Biochemist: A methionine lies exposed on a helix in the middle of this site, with hydrophobic neighbors nearby and lysines and arginines farther out. It belongs to a bacterial DUF86 domain-containing protein, and our binder is an 89-residue helical miniprotein.

The target sequence is: MYDKDILNLKSALNALNKIINYFSGYDNADGFYHNQRDFNASMMNFIVIGEMVSRLSDGTVDKYKNVDWYKIRGFRNIIAHNYFGIDAEEVWDIIQNHLPELQIELQKMITSKECVSEESSELDRWR

The starting binder is: MEELNELKFELVQEVNDELEQVLSFIVRNLPPDDRREALRELFQIYIDFFSNDELFESDDEDAVLEVVEDAQQKLQNLLQRALEARAQQ

Structural biologist: That is the target's Met44, and the binder faces it with its first two helices. Every structure and binding effect here is computed, with nothing measured at the bench. Each mutant is compared with the parent, the best binder so far.

Biochemist: Take N16H/V27S/S51G. In the first helix, Asn16 hydrogen-bonds to the target's Asn45, and Val27 rests against its Gln36 and Arg37. Ser51, in the second, grazes the target's Glu51, Arg55 and Arg76. Is this predicted to strengthen or weaken binding?

Structural biologist: To strengthen it, so this becomes the parent. His16 keeps the hydrogen bond and also meets the target's Ala15, Lys18 and Val48. Ser27 adds a hydrogen bond to the target's Asn40, while Gly51 and neighboring Phe50 make backbone hydrogen bonds with its Arg55. Any of the three mutations could be responsible.

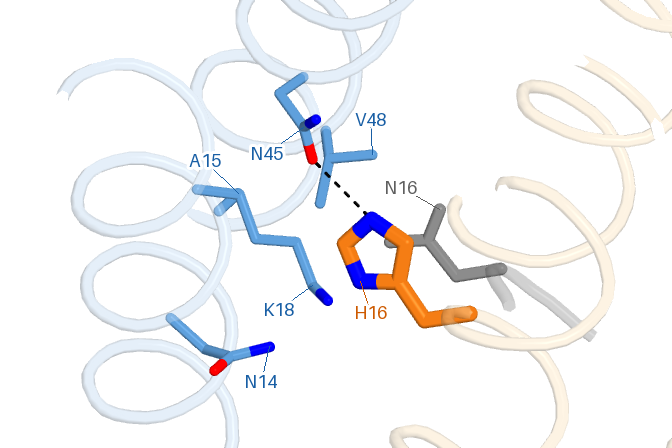
N16H near the target's Ala15, Lys18, Asn45 and Val48, with the old side chain gray, the new one orange and target residues blue. In every panel, a dashed line is a polar contact in that particular model; the text goes by what most predictions agree on, which may be fewer bonds.

Biochemist: Glu2, at the binder's N-terminal end, leans on the target's Tyr2. Does E2S make it bind better?

Structural biologist: No, predicted binding stays about the same, and the parent stands. Serine still touches Tyr2, so this peripheral contact seems not to need a long, charged side chain.

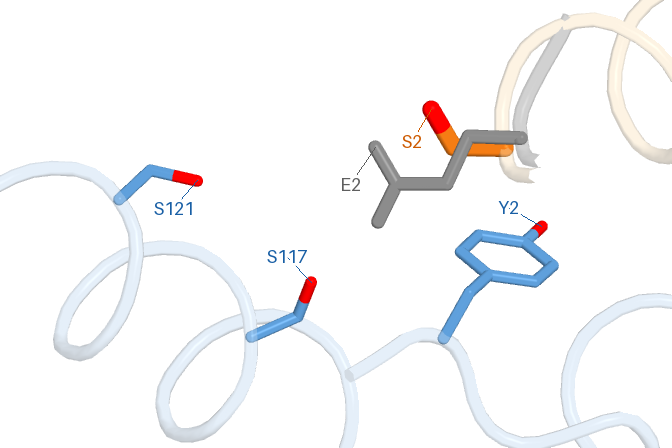
E2S with the target's Tyr2, Ser117 and Ser121.

Biochemist: Leu23, in the first helix, sits against the target's Asn40, Ala41 and Met44. How would L23N change engagement?

Structural biologist: It weakens the modelled engagement. Asn23 hydrogen-bonds to the backbone of the target's Arg37 and still reaches Met44, but loses Asn40 and Ala41. In this parent, a polar amide is probably a poor trade for leucine's hydrophobic fit.

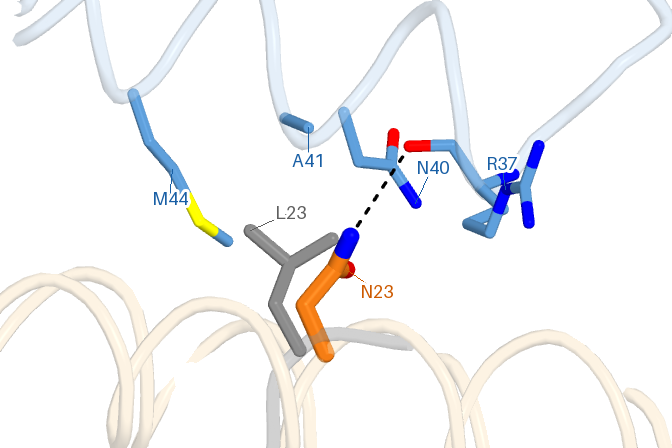
L23N among the target's Arg37, Asn40, Ala41 and Met44.

Biochemist: Phe50, in the second helix, covers the target's Val48, Glu51 and Met52, and its backbone bonds to Arg55. Does F50L improve on the parent?

Structural biologist: No, predicted binding declines. Leucine keeps the same partners, but the binder's His16 loses contact with the target's Ala15 and Val48. The broad aromatic ring may fill this space better and help seat the neighboring helix.

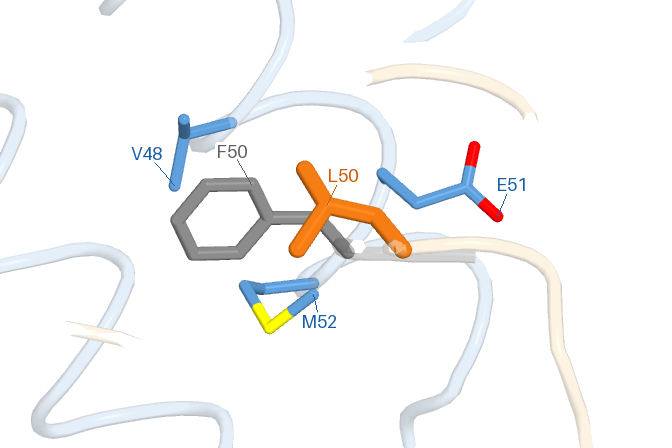
F50L beside the target's Val48, Glu51 and Met52.

Biochemist: Arg28, late in the first helix, touches the target's Arg37 despite their like charges. Should R28P strengthen or weaken binding?

Structural biologist: It is predicted to weaken it. Pro28 makes no lasting contact with the target. Proline also lacks the amide hydrogen a helix needs, so backbone distortion may outweigh any relief from repulsion.

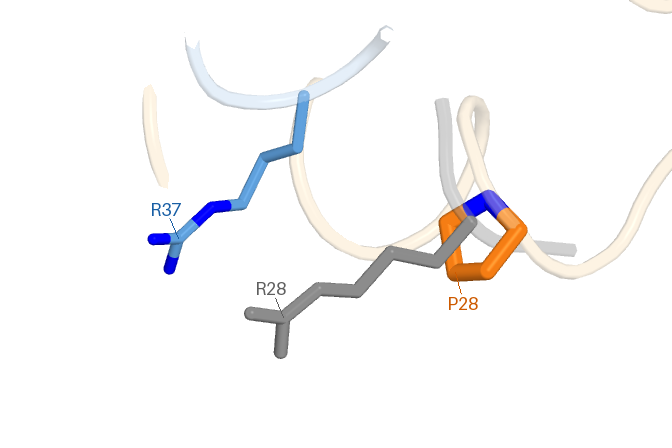
R28P opposite the target's Arg37.

Biochemist: The binder's Ile47, in the second helix, only brushes the target's Ile47, Glu51 and Arg76. Does binding go up with I47R?

Structural biologist: No, the prediction is about level. The arginine just skims the target's Ile47 and Ala80 and forms no salt bridge with Glu51. The position seems too loosely engaged for this swap to matter.

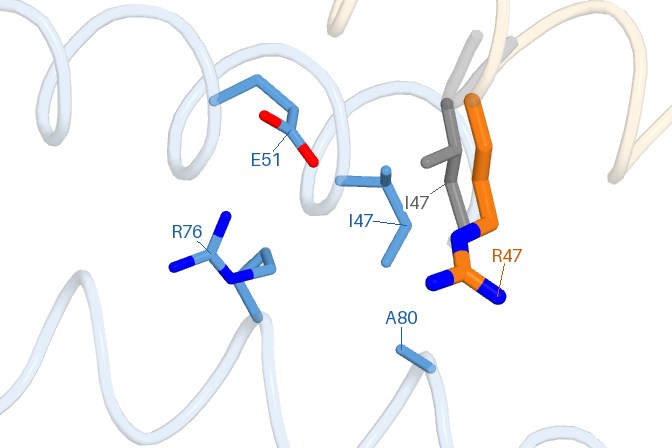
I47R near the target's Ile47, Glu51, Arg76 and Ala80.

Biochemist: Consider L23N/E57D/L83K. Leu23 occupies the patch by the target's Met44; Glu57, in the third helix, forms salt bridges with its Lys4 and Arg55; Leu83, in the fourth, has no steady partner. What happens to engagement?

Structural biologist: It weakens in the model. Asp57 keeps the salt bridges but loses a backbone hydrogen bond to Lys4, and Lys83 stays out of contact. Asn23 behaves as it does alone, which could be enough to explain the decline.

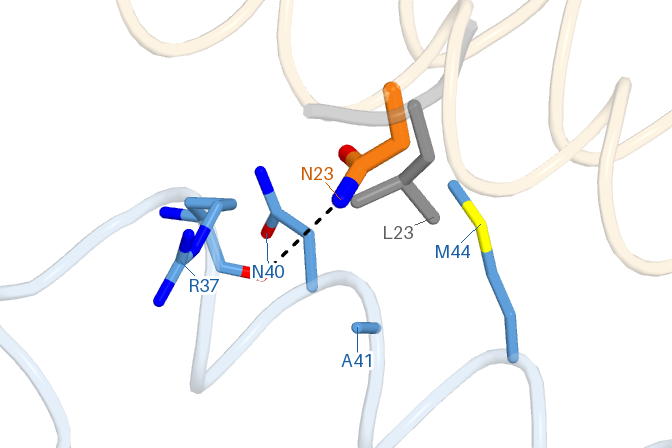
L23N, from L23N/E57D/L83K, with the target's Arg37, Asn40, Ala41 and Met44.

Biochemist: Arg40, in the second helix, lightly touches Phe84 in a target loop. Is R40K an improvement?

Structural biologist: No, computed binding is on a par. Lysine keeps the charge and lies more fully against Phe84, apparently to little effect.

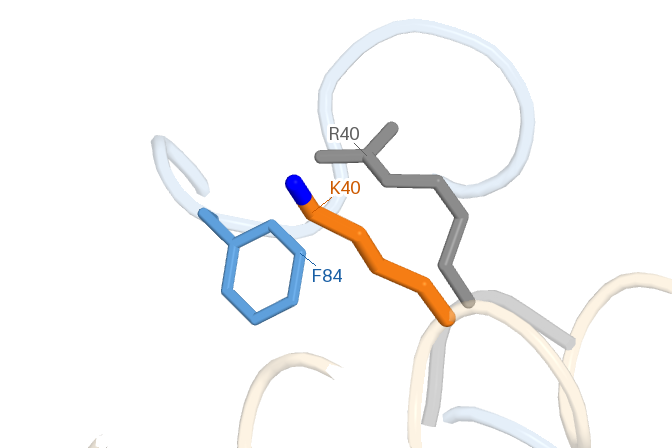
R40K beside the target's Phe84.

Biochemist: In L23N/I47S/N52S, the binder gives up that same leucine, the isoleucine brushing the target's Ile47, and a loop asparagine grazing its Arg55. Stronger or weaker?

Structural biologist: Far weaker, by prediction. Asn23 bonds to the backbone of the target's Arg37 but now loses Met44 too. Ser47 has no steady contact, Ser52 still grazes Arg55, and the binder's Phe50 loses its backbone bond to that arginine. Removing hydrophobic side chains from both helices may compound the damage, though the shares can't be separated.

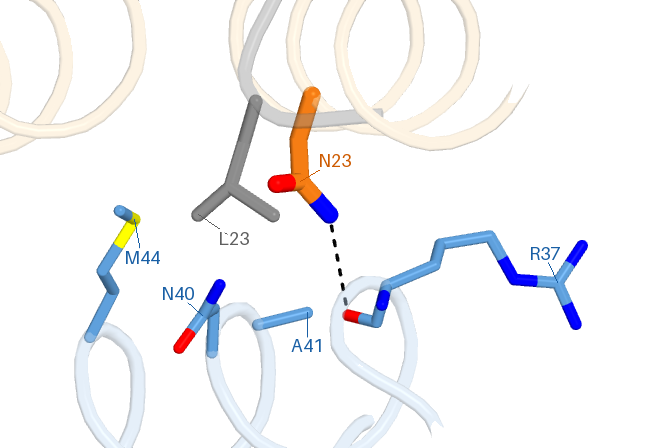
L23N, from L23N/I47S/N52S, with the target's Arg37, Asn40, Ala41 and Met44.

Biochemist: Now F9E/E20L/F56H. Phe9, in the first helix, contacts the target's Leu7 and Lys10. Glu20 forms a salt bridge with its Lys18 and hydrogen bonds with Tyr22 and Asn45. Phe56, in the third helix, lies against its Leu7, Met52 and Arg55. Does this bind better?

Structural biologist: No, it is predicted to bind much worse. The model cannot place this mutant reliably, so I can't describe new contacts. Leucine cannot make glutamate's polar bonds, and both phenylalanines give way to more polar residues, but no single mutation can be blamed.

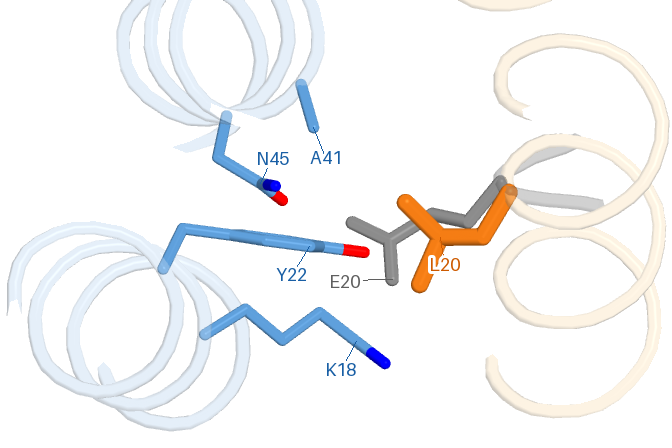
E20L, with the mutant laid onto the parent's pose, near the target's Lys18, Tyr22, Ala41 and Asn45.

Biochemist: Back to Arg28, against the target's Arg37. How would R28F affect engagement?

Structural biologist: It leaves predicted engagement essentially unchanged. Phe28 rests on Arg37 with no charge repulsion, yet gains nothing. That suggests the repulsion costs little, and that proline's trouble lies in the backbone or the lost contact.

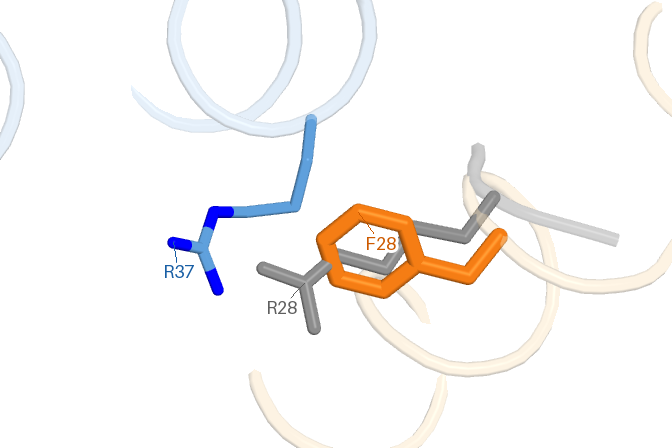
R28F opposite the target's Arg37.

Biochemist: And E20S alone, at the glutamate linking the target's Lys18, Tyr22 and Asn45? Has binding improved over the parent?

Structural biologist: No, it declines in the prediction. Ser20 only grazes Tyr22, and the salt bridge and hydrogen bonds are gone. Serine is polar, but evidently too short to span these partners.

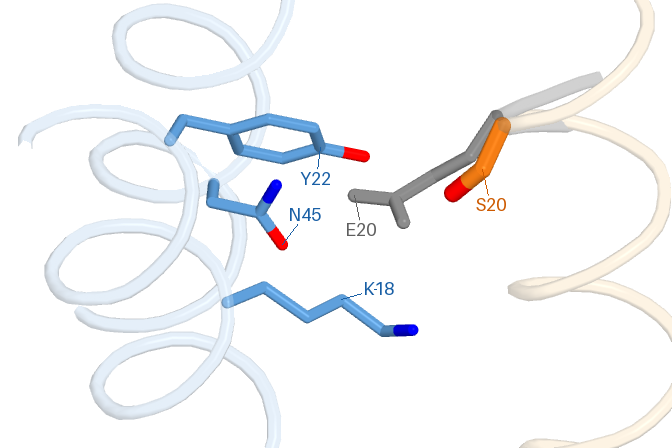
E20S facing the target's Lys18, Tyr22 and Asn45.

Biochemist: Gly51 contacts the target's Arg55 through a backbone hydrogen bond. Is G51W expected to strengthen or weaken binding?

Structural biologist: To weaken it greatly. Trp51 keeps that bond and adds contacts with the target's Ile47, Glu51 and Arg76, so lost contacts don't explain it. My inference is that the large ring crowds a charged patch where the binder needs a close approach.

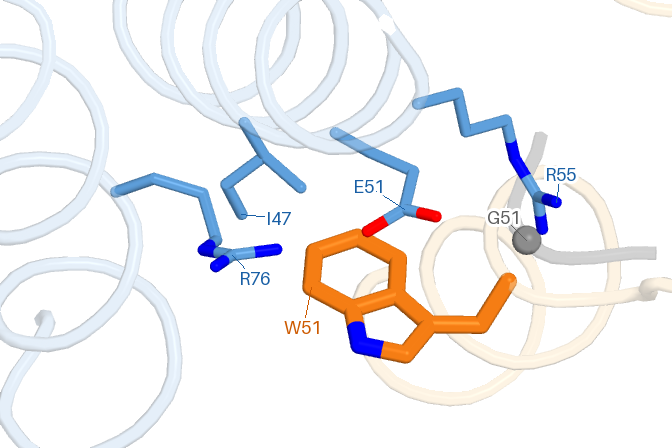
G51W among the target's Ile47, Glu51, Arg55 and Arg76.

Biochemist: Does R40H, replacing the arginine that skims the target's Phe84, give better binding?

Structural biologist: No, modelled binding hardly moves. His40 has no steady target contact, which suggests the light touch on Phe84 is dispensable.

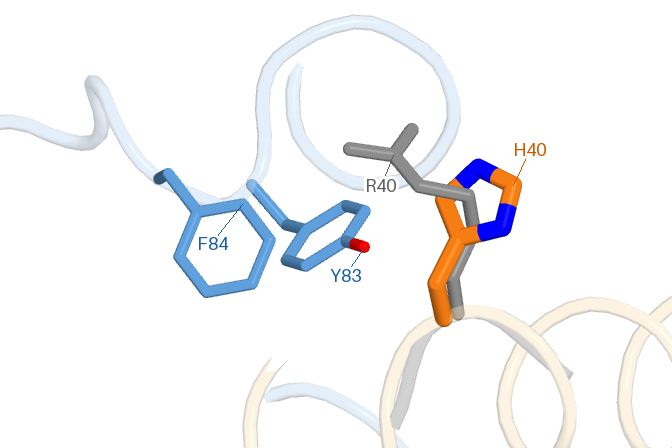
R40H near the target's Tyr83 and Phe84.

Biochemist: Leu39, in the second helix, makes glancing contact with the target's Asn40 and Met44. What would L39V do to engagement?

Structural biologist: Weaken it, according to the model. Val39 still grazes both, plus the target's Tyr83, so its own contacts explain little. But the binder's Ser27 loses the target's Gln36, and Glu57 its backbone bond to Lys4. A shorter, beta-branched residue may alter how the binder's helices sit together.

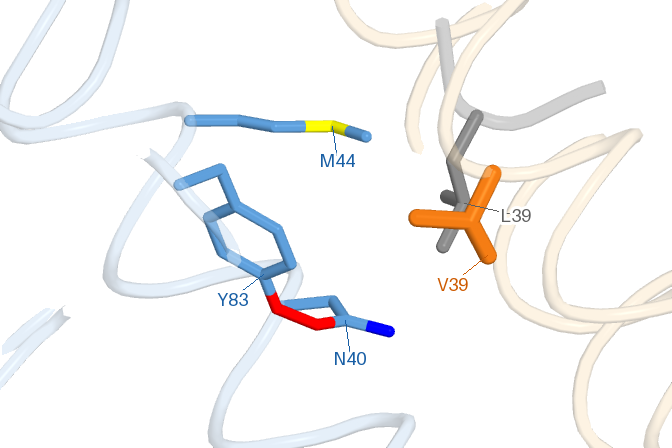
L39V near the target's Asn40, Met44 and Tyr83.

Biochemist: Tyr46, in the same helix, lies over the target's Met44 and Val48. Is Y46V better than the parent?

Structural biologist: Yes, predicted binding improves, and this is the new parent. Val46 contacts the target's Met44 and Ile47. The binder's Leu19 and Glu20 now reach Met44 too, although Glu20 loses its salt bridge to Lys18. Removing the bulky ring probably lets both helices close around the methionine.

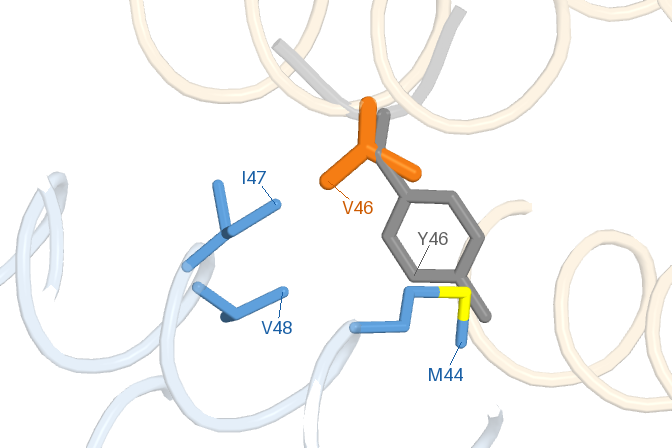
Y46V with the target's Met44, Ile47 and Val48.

Biochemist: On that parent, take F9E/L23N/R36Q. Phe9 touches the target's Leu7 and Lys10, Leu23 its Asn40, Ala41 and Met44, and Arg36, in the second helix, its Phe84. Strengthened or weakened?

Structural biologist: Neither; predicted binding is about the same. Glu9 keeps Leu7 and forms a salt bridge with Lys10, and Gln36 stays on Phe84. Asn23 now contacts Asn40 and Met44 and bonds to the backbone of Asn40. The new salt bridge may offset a cost at position 23, or the Val46 parent may accommodate asparagine better.

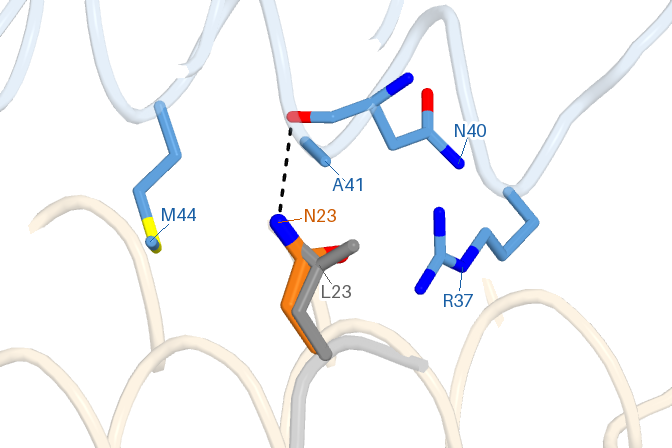
L23N, from F9E/L23N/R36Q, with the target's Arg37, Asn40, Ala41 and Met44.

Biochemist: Arg40 still only brushes the target's Phe84. Does R40I raise binding?

Structural biologist: No, it is computed to stay level. Ile40 settles against the ring, but like lysine and histidine it changes little, so this edge position appears permissive.

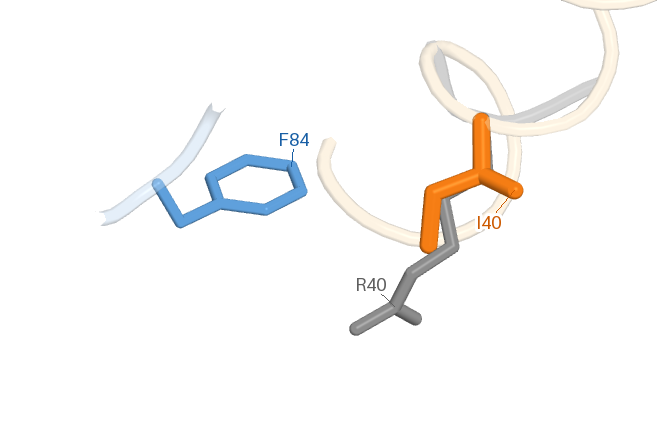
R40I beside the target's Phe84.

Biochemist: In L23M/L42E/E57D, Leu23 holds its usual patch, Leu42 in the second helix grazes the target's Met44, and Glu57 pairs with its Lys4 and Arg55. How does engagement change?

Structural biologist: The prediction is about unchanged, so the parent stays. Met23 keeps the target's Asn40, Ala41 and Met44, as suits another flexible hydrophobic side chain. Glu42 remains marginal, and Asp57 preserves the salt bridges.

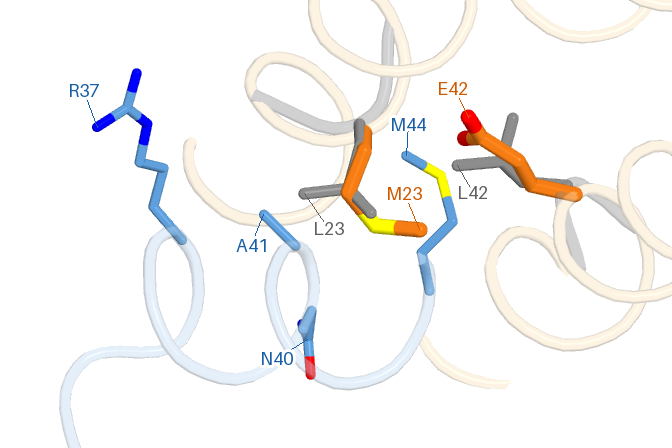
L23M and L42E with the target's Arg37, Asn40, Ala41 and Met44.

Biochemist: Which design comes out best overall?

Structural biologist: The one carrying N16H/V27S/Y46V/S51G. It is predicted to bind far better than the starting binder, with a confidently modelled interface.

Its sequence is: MEELNELKFELVQEVHDELEQVLSFISRNLPPDDRREALRELFQIVIDFFGNDELFESDDEDAVLEVVEDAQQKLQNLLQRALEARAQQ

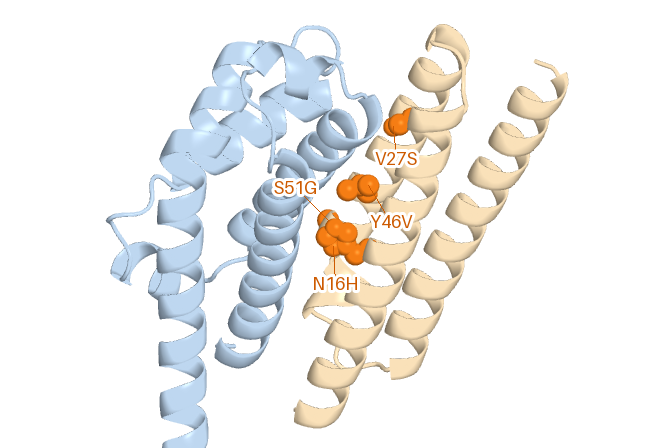
The final complex, with the target pale blue, the binder pale orange and side chains that differ from the start as orange spheres.

Biochemist: So what does this target want from a binder?

Structural biologist: The predictions favor a close hydrophobic fit around the target's Met44, supplied by the binder's Leu19, Leu23, Phe43 and a compact Val46. Methionine also appears acceptable at 23. They favor leucine over valine at 39, and an aromatic Phe50 over the target's Val48 and Met52.

Around that center, they favor Glu20 reaching the target's Tyr22 and Asn45, and tiny Gly51 by its Arg55. His16 and Ser27 add polar links, though their benefit is known only together with Gly51. The binder's Asp17, Asp53 and Glu57 complement the target's Lys18, Arg55 and Lys4, but their individual worth is untested. Binder positions 2 and 40 look tolerant.

The predictions argue against tryptophan at 51, proline at 28, serine at 20 and, in most settings tried, asparagine at 23. Added bulk and added contacts are no guarantee: here a smaller side chain can give the better modelled fit.